# Substitutions in a nanobody against a Campylobacterota nucleotidyl transferase domain protein

The target, a polymerase nucleotidyl transferase domain-containing protein from Campylobacterota: MKDLFLLNTLKTLKPLLQKDGFIIDGVFGSYARDENTLQSDVDILYHLDDIFYSKYVGFTGFKKLDEIKKTISDSLGKKIDLAPKNNLSKTAQKYILSEVVYV

The starting nanobody: EVQLQESGGGLVQAGGSLRLSCAASGSTSSIYLWGWYRQAPGKQREVVAVILENGNTAYVDSVKGRFTISRDNAKNTVYLQMNSLKPEDTAVYYCNVGLYTRSDNNEWGKGTLVTVSS

Here is the predicted structure of the unmutated complex.
């Protein structure tokens, strides 16, 4: 992956978001393959730990994920898509995990 | 809808200190995220520090322990206190903000130049 601004920004945000139980795992898709264009969204793999579930129950959890998505997007100045690691189909896991650039 | 003005840059010797300011005007009540970024000649822009509405902060590893981001809500201003400056900190420094209103326009200003000489 050649986009160092993307990589370093995610590395910087990772401990901040981890306080809420949101764990950035890595980047996949066009940015990970160096096939991105100006119109490409950034595909980010994540998972949630028990801190998140204890802090953000029910509807509050959906709201918090939207806020985190916006925080990442605004810090990067790019549109992003979040993919939860633990909800991937076997096909998606094989494809995504083969190319993910971990942060 | 929010205008940003960076200031406080200059020439300083290694080991010295500077305090950068970013004053916001306009619809400032919608700001939830403040960030400082920098770009050295011939390099990609990098994040330096961010501060959220709740006061939580994050820093790029190269500045941890030396730089501090802070806010003055009464003045709608965010600061970057830069201590123990090194020549590798030489860059144009920019601020930017995240707004609740979901504006996608992250237009960069002219920034403020920091030059650290040995």
């Amino acid at each position: 992956m050649k986009d160092l601004f993307l990589l370093n920004t995610l590395k910087t945000l990772k401990p901040l978001l981890q306080k809420d139980g949101f764990i950035i795992d890595g980047v996949f898709g066009s940015y990970a393959r160096d096939e991105n264009t100006l119109q490409s969204d950034v595909d980010i793999l994540y998972h949630l730990d028990d801190i998140f579930y204890s802090k953000y129950v029910g509807f509050t959890g959906f709201k918090k994920l939207d806020e985190i998505k916006k925080t990442i997007s605004d810090s990067l100045g790019k549109k992003i898509d979040l993919a939860p690691k633990n909800n991937l189909s076997k096909t998606a896991q094989k494809y995504i995990l083969s190319e993910v650039v971990y942060v | 809808e929010v205008q940003l003005q960076e200031s406080g840059g200059g020439l300083v010797q290694a080991g010295g200190s500077l305090r950068l300011s970013c004053a916001a005007s306009g619809s400032t009540s919608s700001i939830y995220l403040w960030g400082w970024y920098r770009q050295a000649p011939g390099k990609q822009r990098e994040v330096v520090a961010v501060i959220l509405e709740n006061g939580n902060t994050a820093y790029v590893d190269s500045v941890k322990g030396r730089f501090t981001i802070s806010r003055d809500n009464a003045k709608n201003t965010v600061y970057l206190q830069m201590n123990s400056l090194k020549p590798e900190d030489t860059a144009v420094y920019y601020c930017n903000v995240g707004l609740y209103t979901r504006s996608d326009n992250n237009e960069w200003g002219k920034g403020t130049l920091v030059t650290v000489s040995s």

The site was mostly helical, formed by target residues from Lys2 to Leu16 and from Lys70 to Lys79. In the binder's CDR1, Tyr32 and Leu33 met target Asp74, while CDR2 residues Leu52, Asn56 and Ala58 gathered around target Leu16. Framework residues Tyr37, Gln44, Arg45 and Val47 lay along the target's N-terminal stretch, and the CDR3 backbone hydrogen-bonded to target Lys70.

Numbering is sequential along each chain and follows no antibody scheme. All structures and binding outcomes here were computed, and none was measured. Each trial modified the best design so far, called the parent.

## Trial 1: Tyr32→Phe

Once Tyr32→Phe was made, the binder was predicted to grip the target far more loosely than the parent did. The tyrosine had packed against target Lys70, Thr71 and Asp74, hydrogen-bonding to Asp74 and the Lys70 backbone. Phenylalanine kept the ring, yet the variant could not be placed reliably on the target. That suggested the hydroxyl was important on this polar patch.

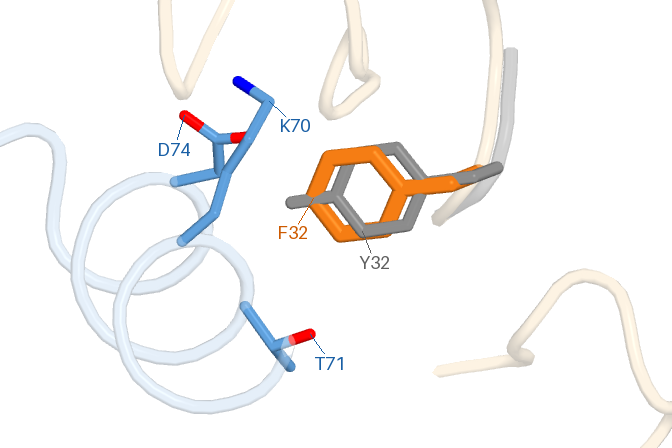
Tyr32→Phe overlaid on the parent's pose, with the old side chain in gray, the new in orange, and target Lys70, Thr71 and Asp74 in blue. Throughout, dashed lines are the polar contacts of just the one model drawn; only those that persist from model to model count as bonds in the text.

## Trial 2: Ala58→Val and Ser103→Ala

With Ala58→Val and Ser103→Ala present, the modelled hold loosened sharply. Binder Ala58 had rested against target Thr12 and Leu16, while Ser103 in CDR3 only grazed target Asp74. No convincing complex emerged. A branched valine may have crowded the helix, but the two substitutions were not separated.

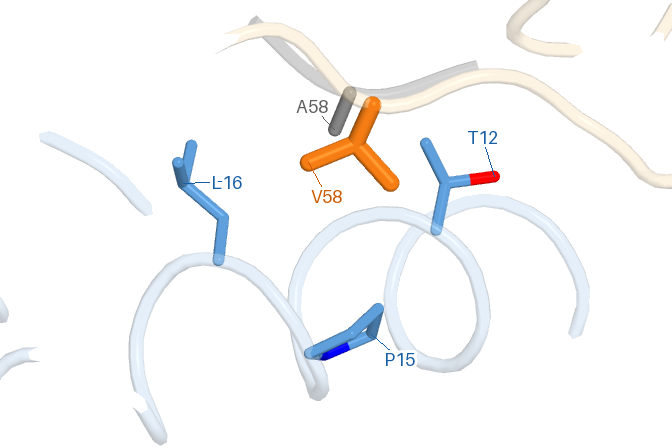
Ala58→Val beside target Thr12, Pro15 and Leu16.

## Trial 3: Tyr32→Asn

Versus the parent, the Tyr32→Asn variant was predicted to be much the weaker binder, and its position on the target was uncertain. Asparagine can hydrogen-bond, but lacks the reach and the ring that had covered target Lys70, Thr71 and Asp74. Taken with phenylalanine, this implied that the position needed both ring and hydroxyl.

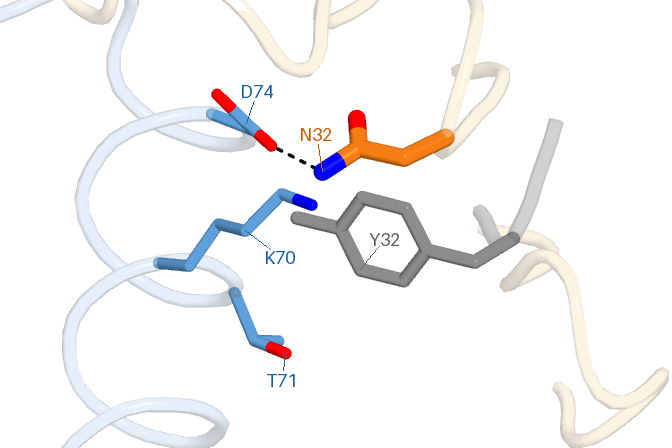
Tyr32→Asn overlaid on the parent's pose, with target Lys70, Thr71 and Asp74.

## Trial 4: Thr57→Ser and Ser103→Asp

After Thr57→Ser and Ser103→Asp, the computed grip was tighter, and this variant became the parent. In CDR2, Ser57 brushed target Leu16 just as threonine had. Asp103 gave up serine's marginal contact with target Asp74 and found no stable partner, while binder Asn56 and Ala58 stopped packing against Leu16. These contacts did not explain the gain.

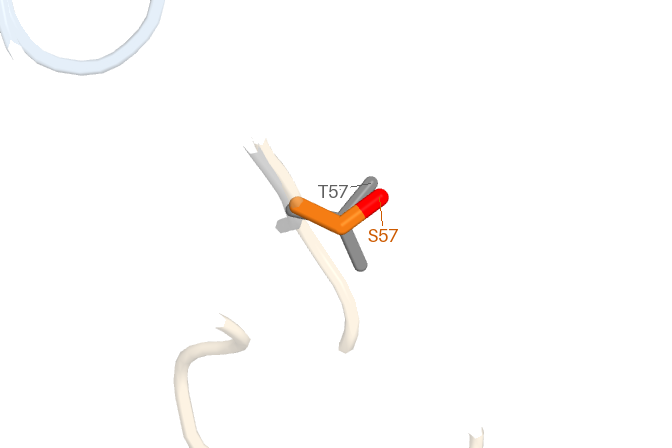
Thr57→Ser, with no target residue near enough to draw.

## Trial 5: Leu33→Val and Ala58→Gly

Leu33→Val with Ala58→Gly greatly loosened the predicted hold. In the parent, Leu33 lay against target Asp74 and Ala58 against target Thr12; the variant had no dependable binding mode. Both substitutions removed packing surface, and glycine also frees the backbone, so either could have been responsible.

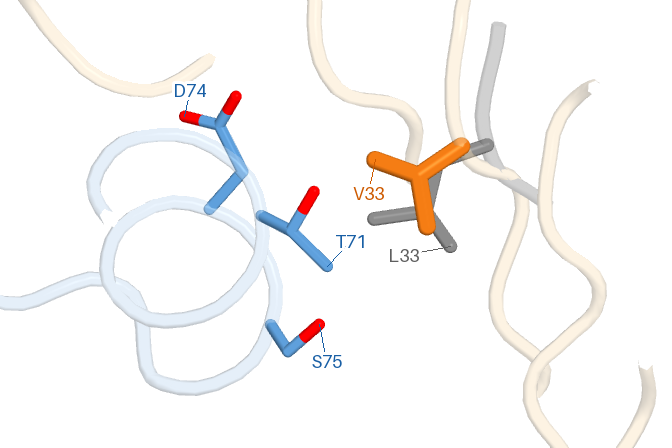
Leu33→Val beside target Thr71, Asp74 and Ser75.

## Trial 6: Leu52→Tyr and Ala58→Gly

Against the parent, the variant carrying Leu52→Tyr and Ala58→Gly was expected to bind far more weakly. Binder Leu52 had made a hydrophobic contact with target Leu16, and Ala58 had met target Thr12. The new complex was too uncertain to read. Tyrosine may have been too bulky, although the glycine shared with the previous trial might have been enough to cause the loss.

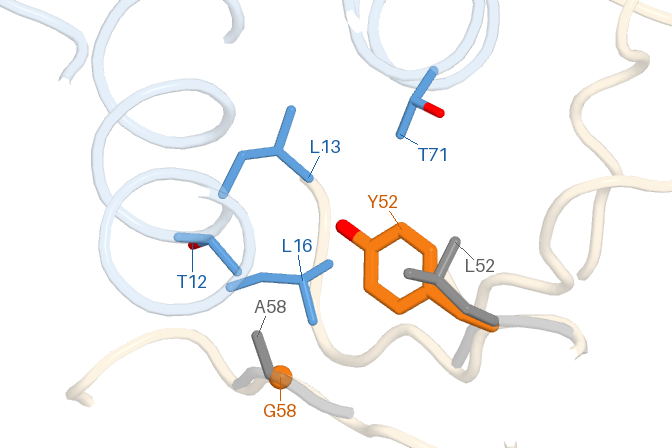
Leu52→Tyr and Ala58→Gly overlaid on the parent's pose, with target Thr12, Leu13, Leu16 and Thr71.

## Trial 7: Leu33→Glu and Leu52→Thr

Once Leu33→Glu and Leu52→Thr were made, the modelled grip was far looser, with no well-defined placement. Glutamate put a negative charge where leucine had met target Asp74, plausibly causing repulsion. Threonine offered less hydrophobic surface to target Leu16, and may also have contributed.

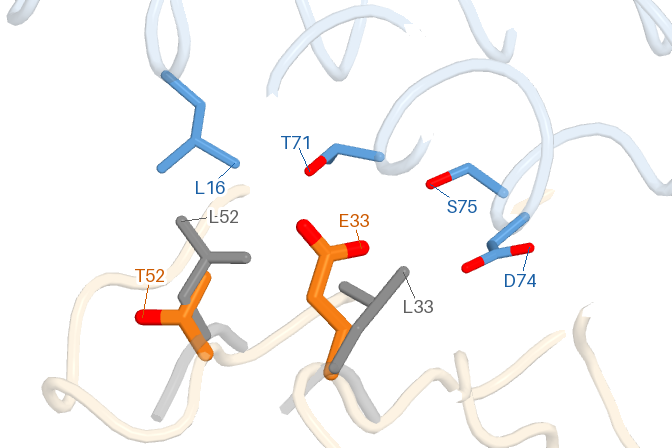
Leu33→Glu and Leu52→Thr overlaid on the parent's pose, with target Leu16, Thr71, Asp74 and Ser75.

## Trial 8: Val50→Asn and Asn105→Val

With Val50→Asn and Asn105→Val in place, the predicted hold weakened greatly. Val50 in CDR2 had lightly touched target Leu13 and Leu16, and Asn105 in CDR3 had lain against target Gly77. The variant gave no trustworthy contacts. An amide facing two leucines could have been costly, as could a branched side chain against the target loop.

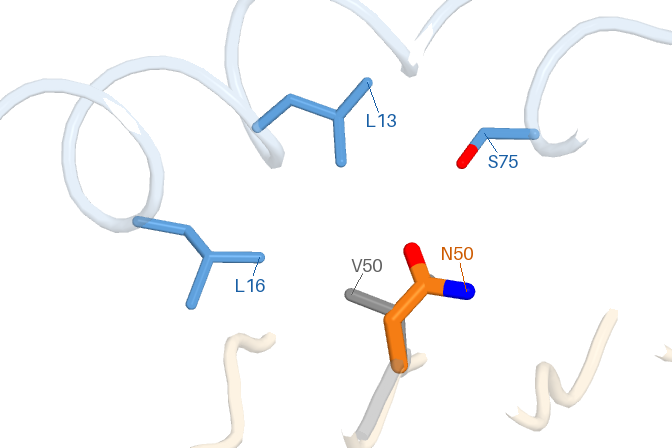
Val50→Asn overlaid on the parent's pose, with target Leu13, Leu16 and Ser75.

## Trial 9: Leu52→Met and Asn105→Asp

Relative to the parent, Leu52→Met with Asn105→Asp gave a much weaker predicted binder. The old contacts, with target Leu16 and Gly77 respectively, gave way to an unresolved interface. Both changes were chemically modest, but methionine is more flexible than leucine and aspartate added charge to an already acidic CDR3. Either might have mattered.

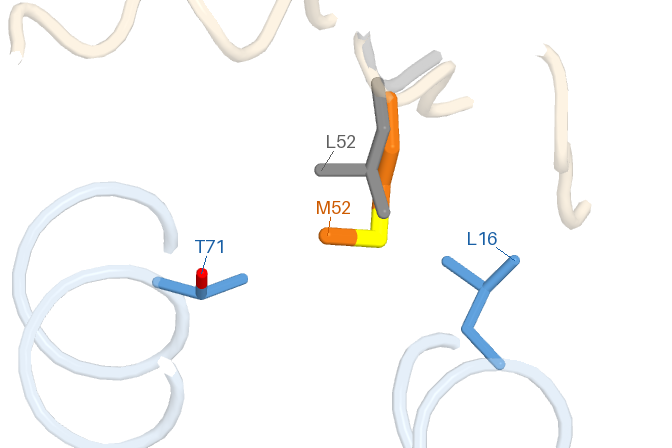
Leu52→Met beside target Leu16 and Thr71.

## Trial 10: Leu33→Thr and Asn105→His

After Leu33→Thr and Asn105→His, the binder was computed to grip far more loosely and could not be positioned with confidence. Threonine shortened the side chain that had met target Asp74, and histidine enlarged the one at target Gly77. Asn105 had again changed alongside another residue, so its own importance stayed unclear.

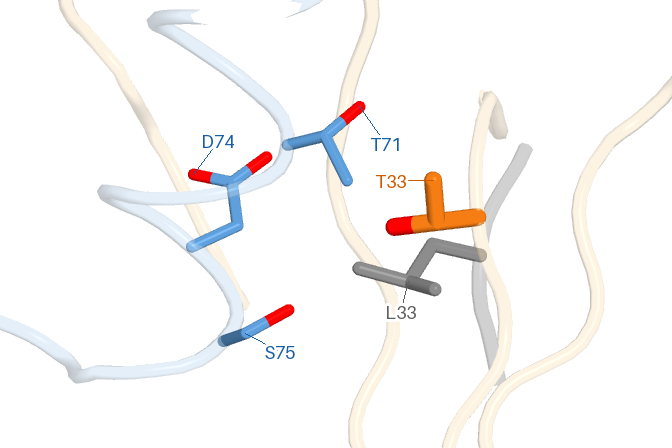
Leu33→Thr beside target Thr71, Asp74 and Ser75.

## Trial 11: Asp104→Pro

With Asp104→Pro present, the predicted hold tightened greatly, and the substitution was carried forward. This CDR3 aspartate had made no lasting target contact, whereas proline packed against target Ser73, Gly77 and Lys78, where the helix runs into a loop. Binder Asp103 also gained a salt bridge to target Lys79, and Ala58 regained target Leu16. Proline probably both supplied a packing surface and stiffened CDR3 in a suitable shape.

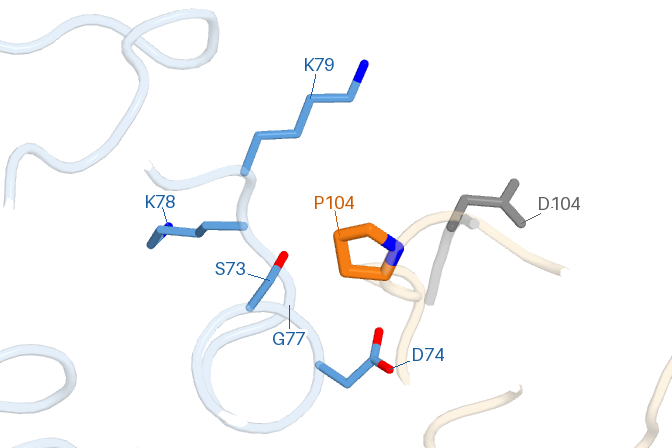
Asp104→Pro beside target Ser73, Asp74, Gly77, Lys78 and Lys79.

## Trial 12: Gly98→Ala and Pro104→Gly

Versus the new parent, the variant with Gly98→Ala and Pro104→Gly was predicted to bind far more weakly, and no reliable complex was found. Glycine removed the ring that had met target Ser73, Gly77 and Lys78. Alanine added a methyl where Gly98, in CDR3, had skimmed target Asp74. Lost packing, a floppier loop and crowding were all possible causes.

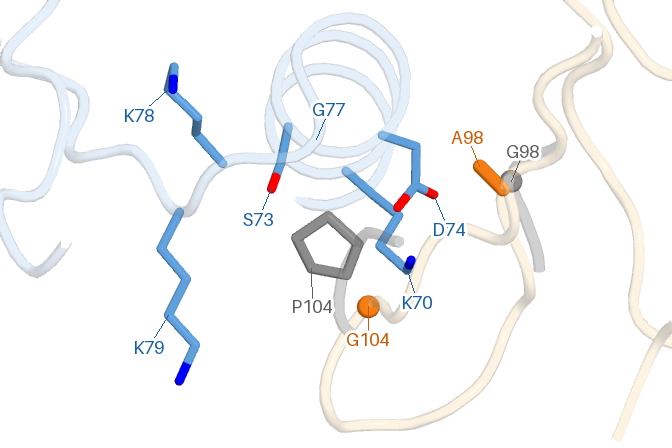
Pro104→Gly and Gly98→Ala overlaid on the parent's pose, with target Lys70, Ser73, Asp74, Gly77, Lys78 and Lys79.

## Trial 13: Tyr32→Arg and Leu52→Asn

Once Tyr32→Arg and Leu52→Asn were made, the expected grip was far looser and the binding mode uncertain. The parent's Tyr32 had kept its original contacts and by now also hydrogen-bonded to the backbone of target Thr71. Arginine could in principle pair with target Asp74, but any such attraction apparently failed to offset losing both that network and the leucine against target Leu16.

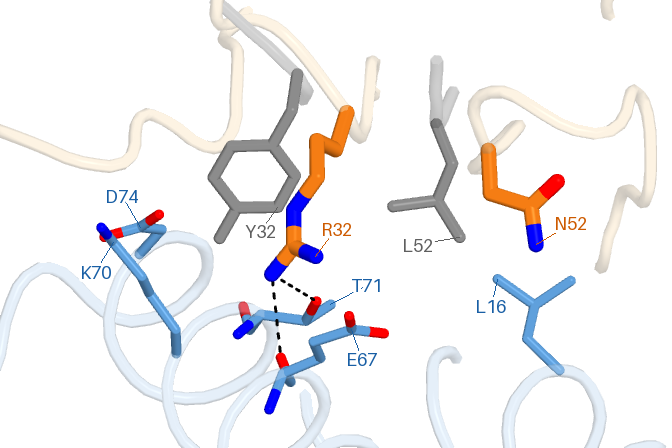
Tyr32→Arg and Leu52→Asn with target Leu16, Glu67, Lys70, Thr71 and Asp74.

## Trial 14: Leu99→Arg and Arg102→Ser

With Leu99→Arg and Arg102→Ser in place, the modelled hold tightened, and both were kept. These CDR3 positions hydrogen-bonded to target Lys70 through their backbones before and after, while binder Asp103 lost its salt bridge to target Lys79. The pair effectively moved a positive charge along the loop, but the contacts showed no reason for the improvement.

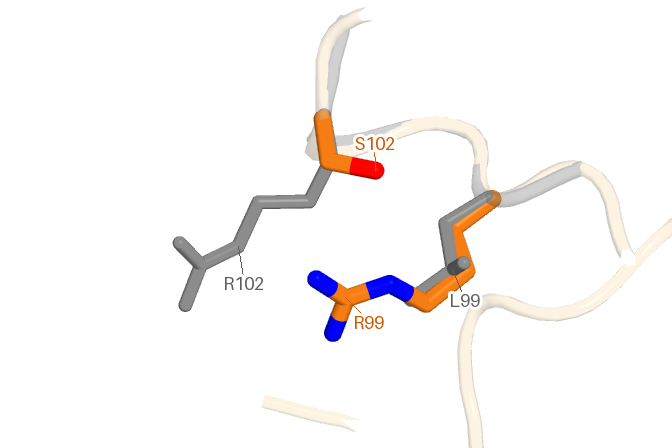
Leu99→Arg and Arg102→Ser, with no target residue near enough to draw.

## Trial 15: Arg99→Tyr

Compared with that parent, the Arg99→Tyr variant was the weaker predicted binder. The backbone bond to target Lys70 survived. Elsewhere, binder Pro104 traded packing against target Lys78 for Asp74, and Gln44 lost its packing against target Leu4. The side chain at 99 may therefore have acted indirectly, through charge or the seating of the loop.

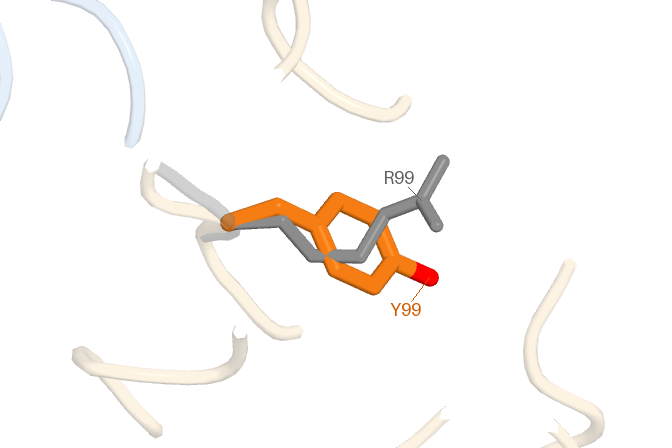
Arg99→Tyr, with no target residue close enough to show.

## Trial 16: Leu33→Ile and Tyr59→Phe

After Leu33→Ile and Tyr59→Phe, the computed grip was looser. Leucine had packed against target Asp74, whereas isoleucine only grazed Thr71, Asp74 and Ser75. Position 59 in CDR2 brushed target Thr12 with either ring. This pointed to a poorer fit for a β-branched residue at 33, although a cost from the lost hydroxyl at 59 could not be excluded.

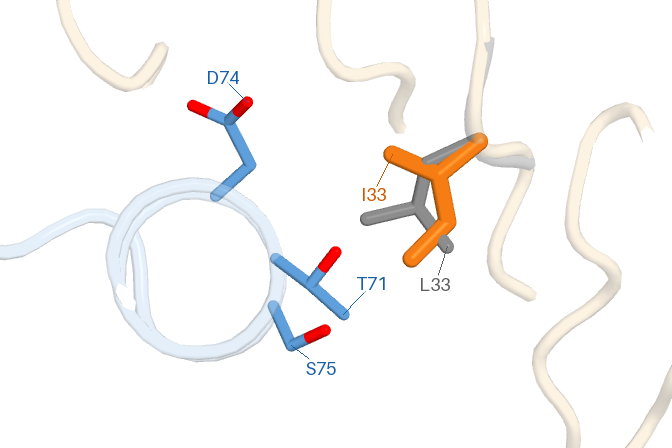
Leu33→Ile beside target Thr71, Asp74 and Ser75.

## Trial 17: Gly98→Glu

With Gly98→Glu present, the predicted hold loosened drastically. Glycine had made only glancing contact with target Asp74, yet the variant had no credible placement. Glutamate probably brought both bulk and a like charge too near that aspartate, and it may also have disturbed the shape of CDR3.

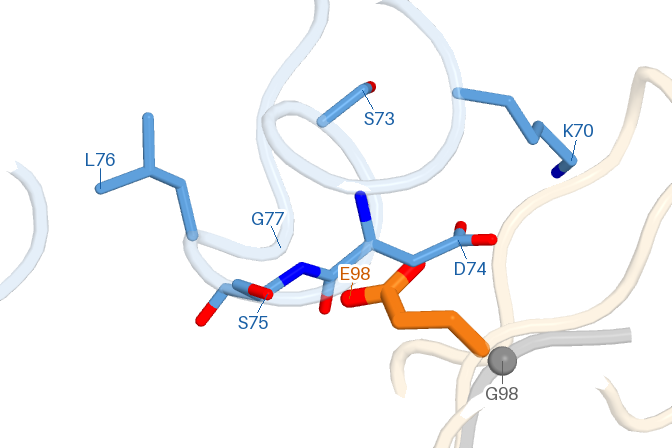
Gly98→Glu overlaid on the parent's pose, with target Lys70 and Ser73 through Gly77.

## The resulting design and what the target wants

The best design came from trial 14: EVQLQESGGGLVQAGGSLRLSCAASGSTSSIYLWGWYRQAPGKQREVVAVILENGNSAYVDSVKGRFTISRDNAKNTVYLQMNSLKPEDTAVYYCNVGRYTSDPNNEWGKGTLVTVSS

It carried Thr57→Ser, Leu99→Arg, Arg102→Ser, Ser103→Asp and Asp104→Pro. Its interface was modelled with confidence, and it was predicted to bind far better than the starting nanobody.

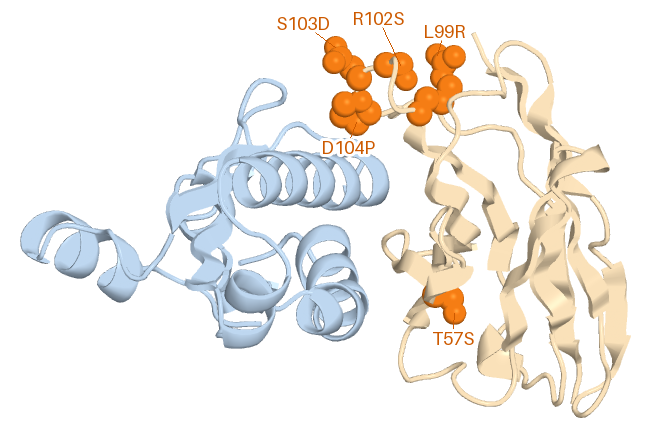
The final complex, with the target in pale blue, the binder in pale orange and the side chains changed from the start as orange spheres.

Around target Lys70 to Asp74, the predictions favored tyrosine at binder position 32, with both ring and hydroxyl, and probably leucine at 33. In CDR3 they favored proline at 104 against target Gly77 and Lys78, the only gain traced to a single substitution. Binder positions 99 and 102 held target Lys70 through their backbones, with arginine preferred to tyrosine at 99.

At target Thr12 and Leu16, the favored designs kept binder Leu52 and the small Ala58, though these were only ever changed in pairs. Framework Tyr37 and Arg45 covered target Phe5, Val47 met Thr9 and Thr12, and Gln44 bonded to the backbone of Lys2 and Leu4; no alternatives were tested there.

The predictions argued against replacing binder Tyr32 and against glutamate at 98, near target Asp74, where glycine was preferred. Less certainly, they also disfavored an acidic or β-branched residue at 33 and any reshaping of the hydrophobic contacts at 52 and 58.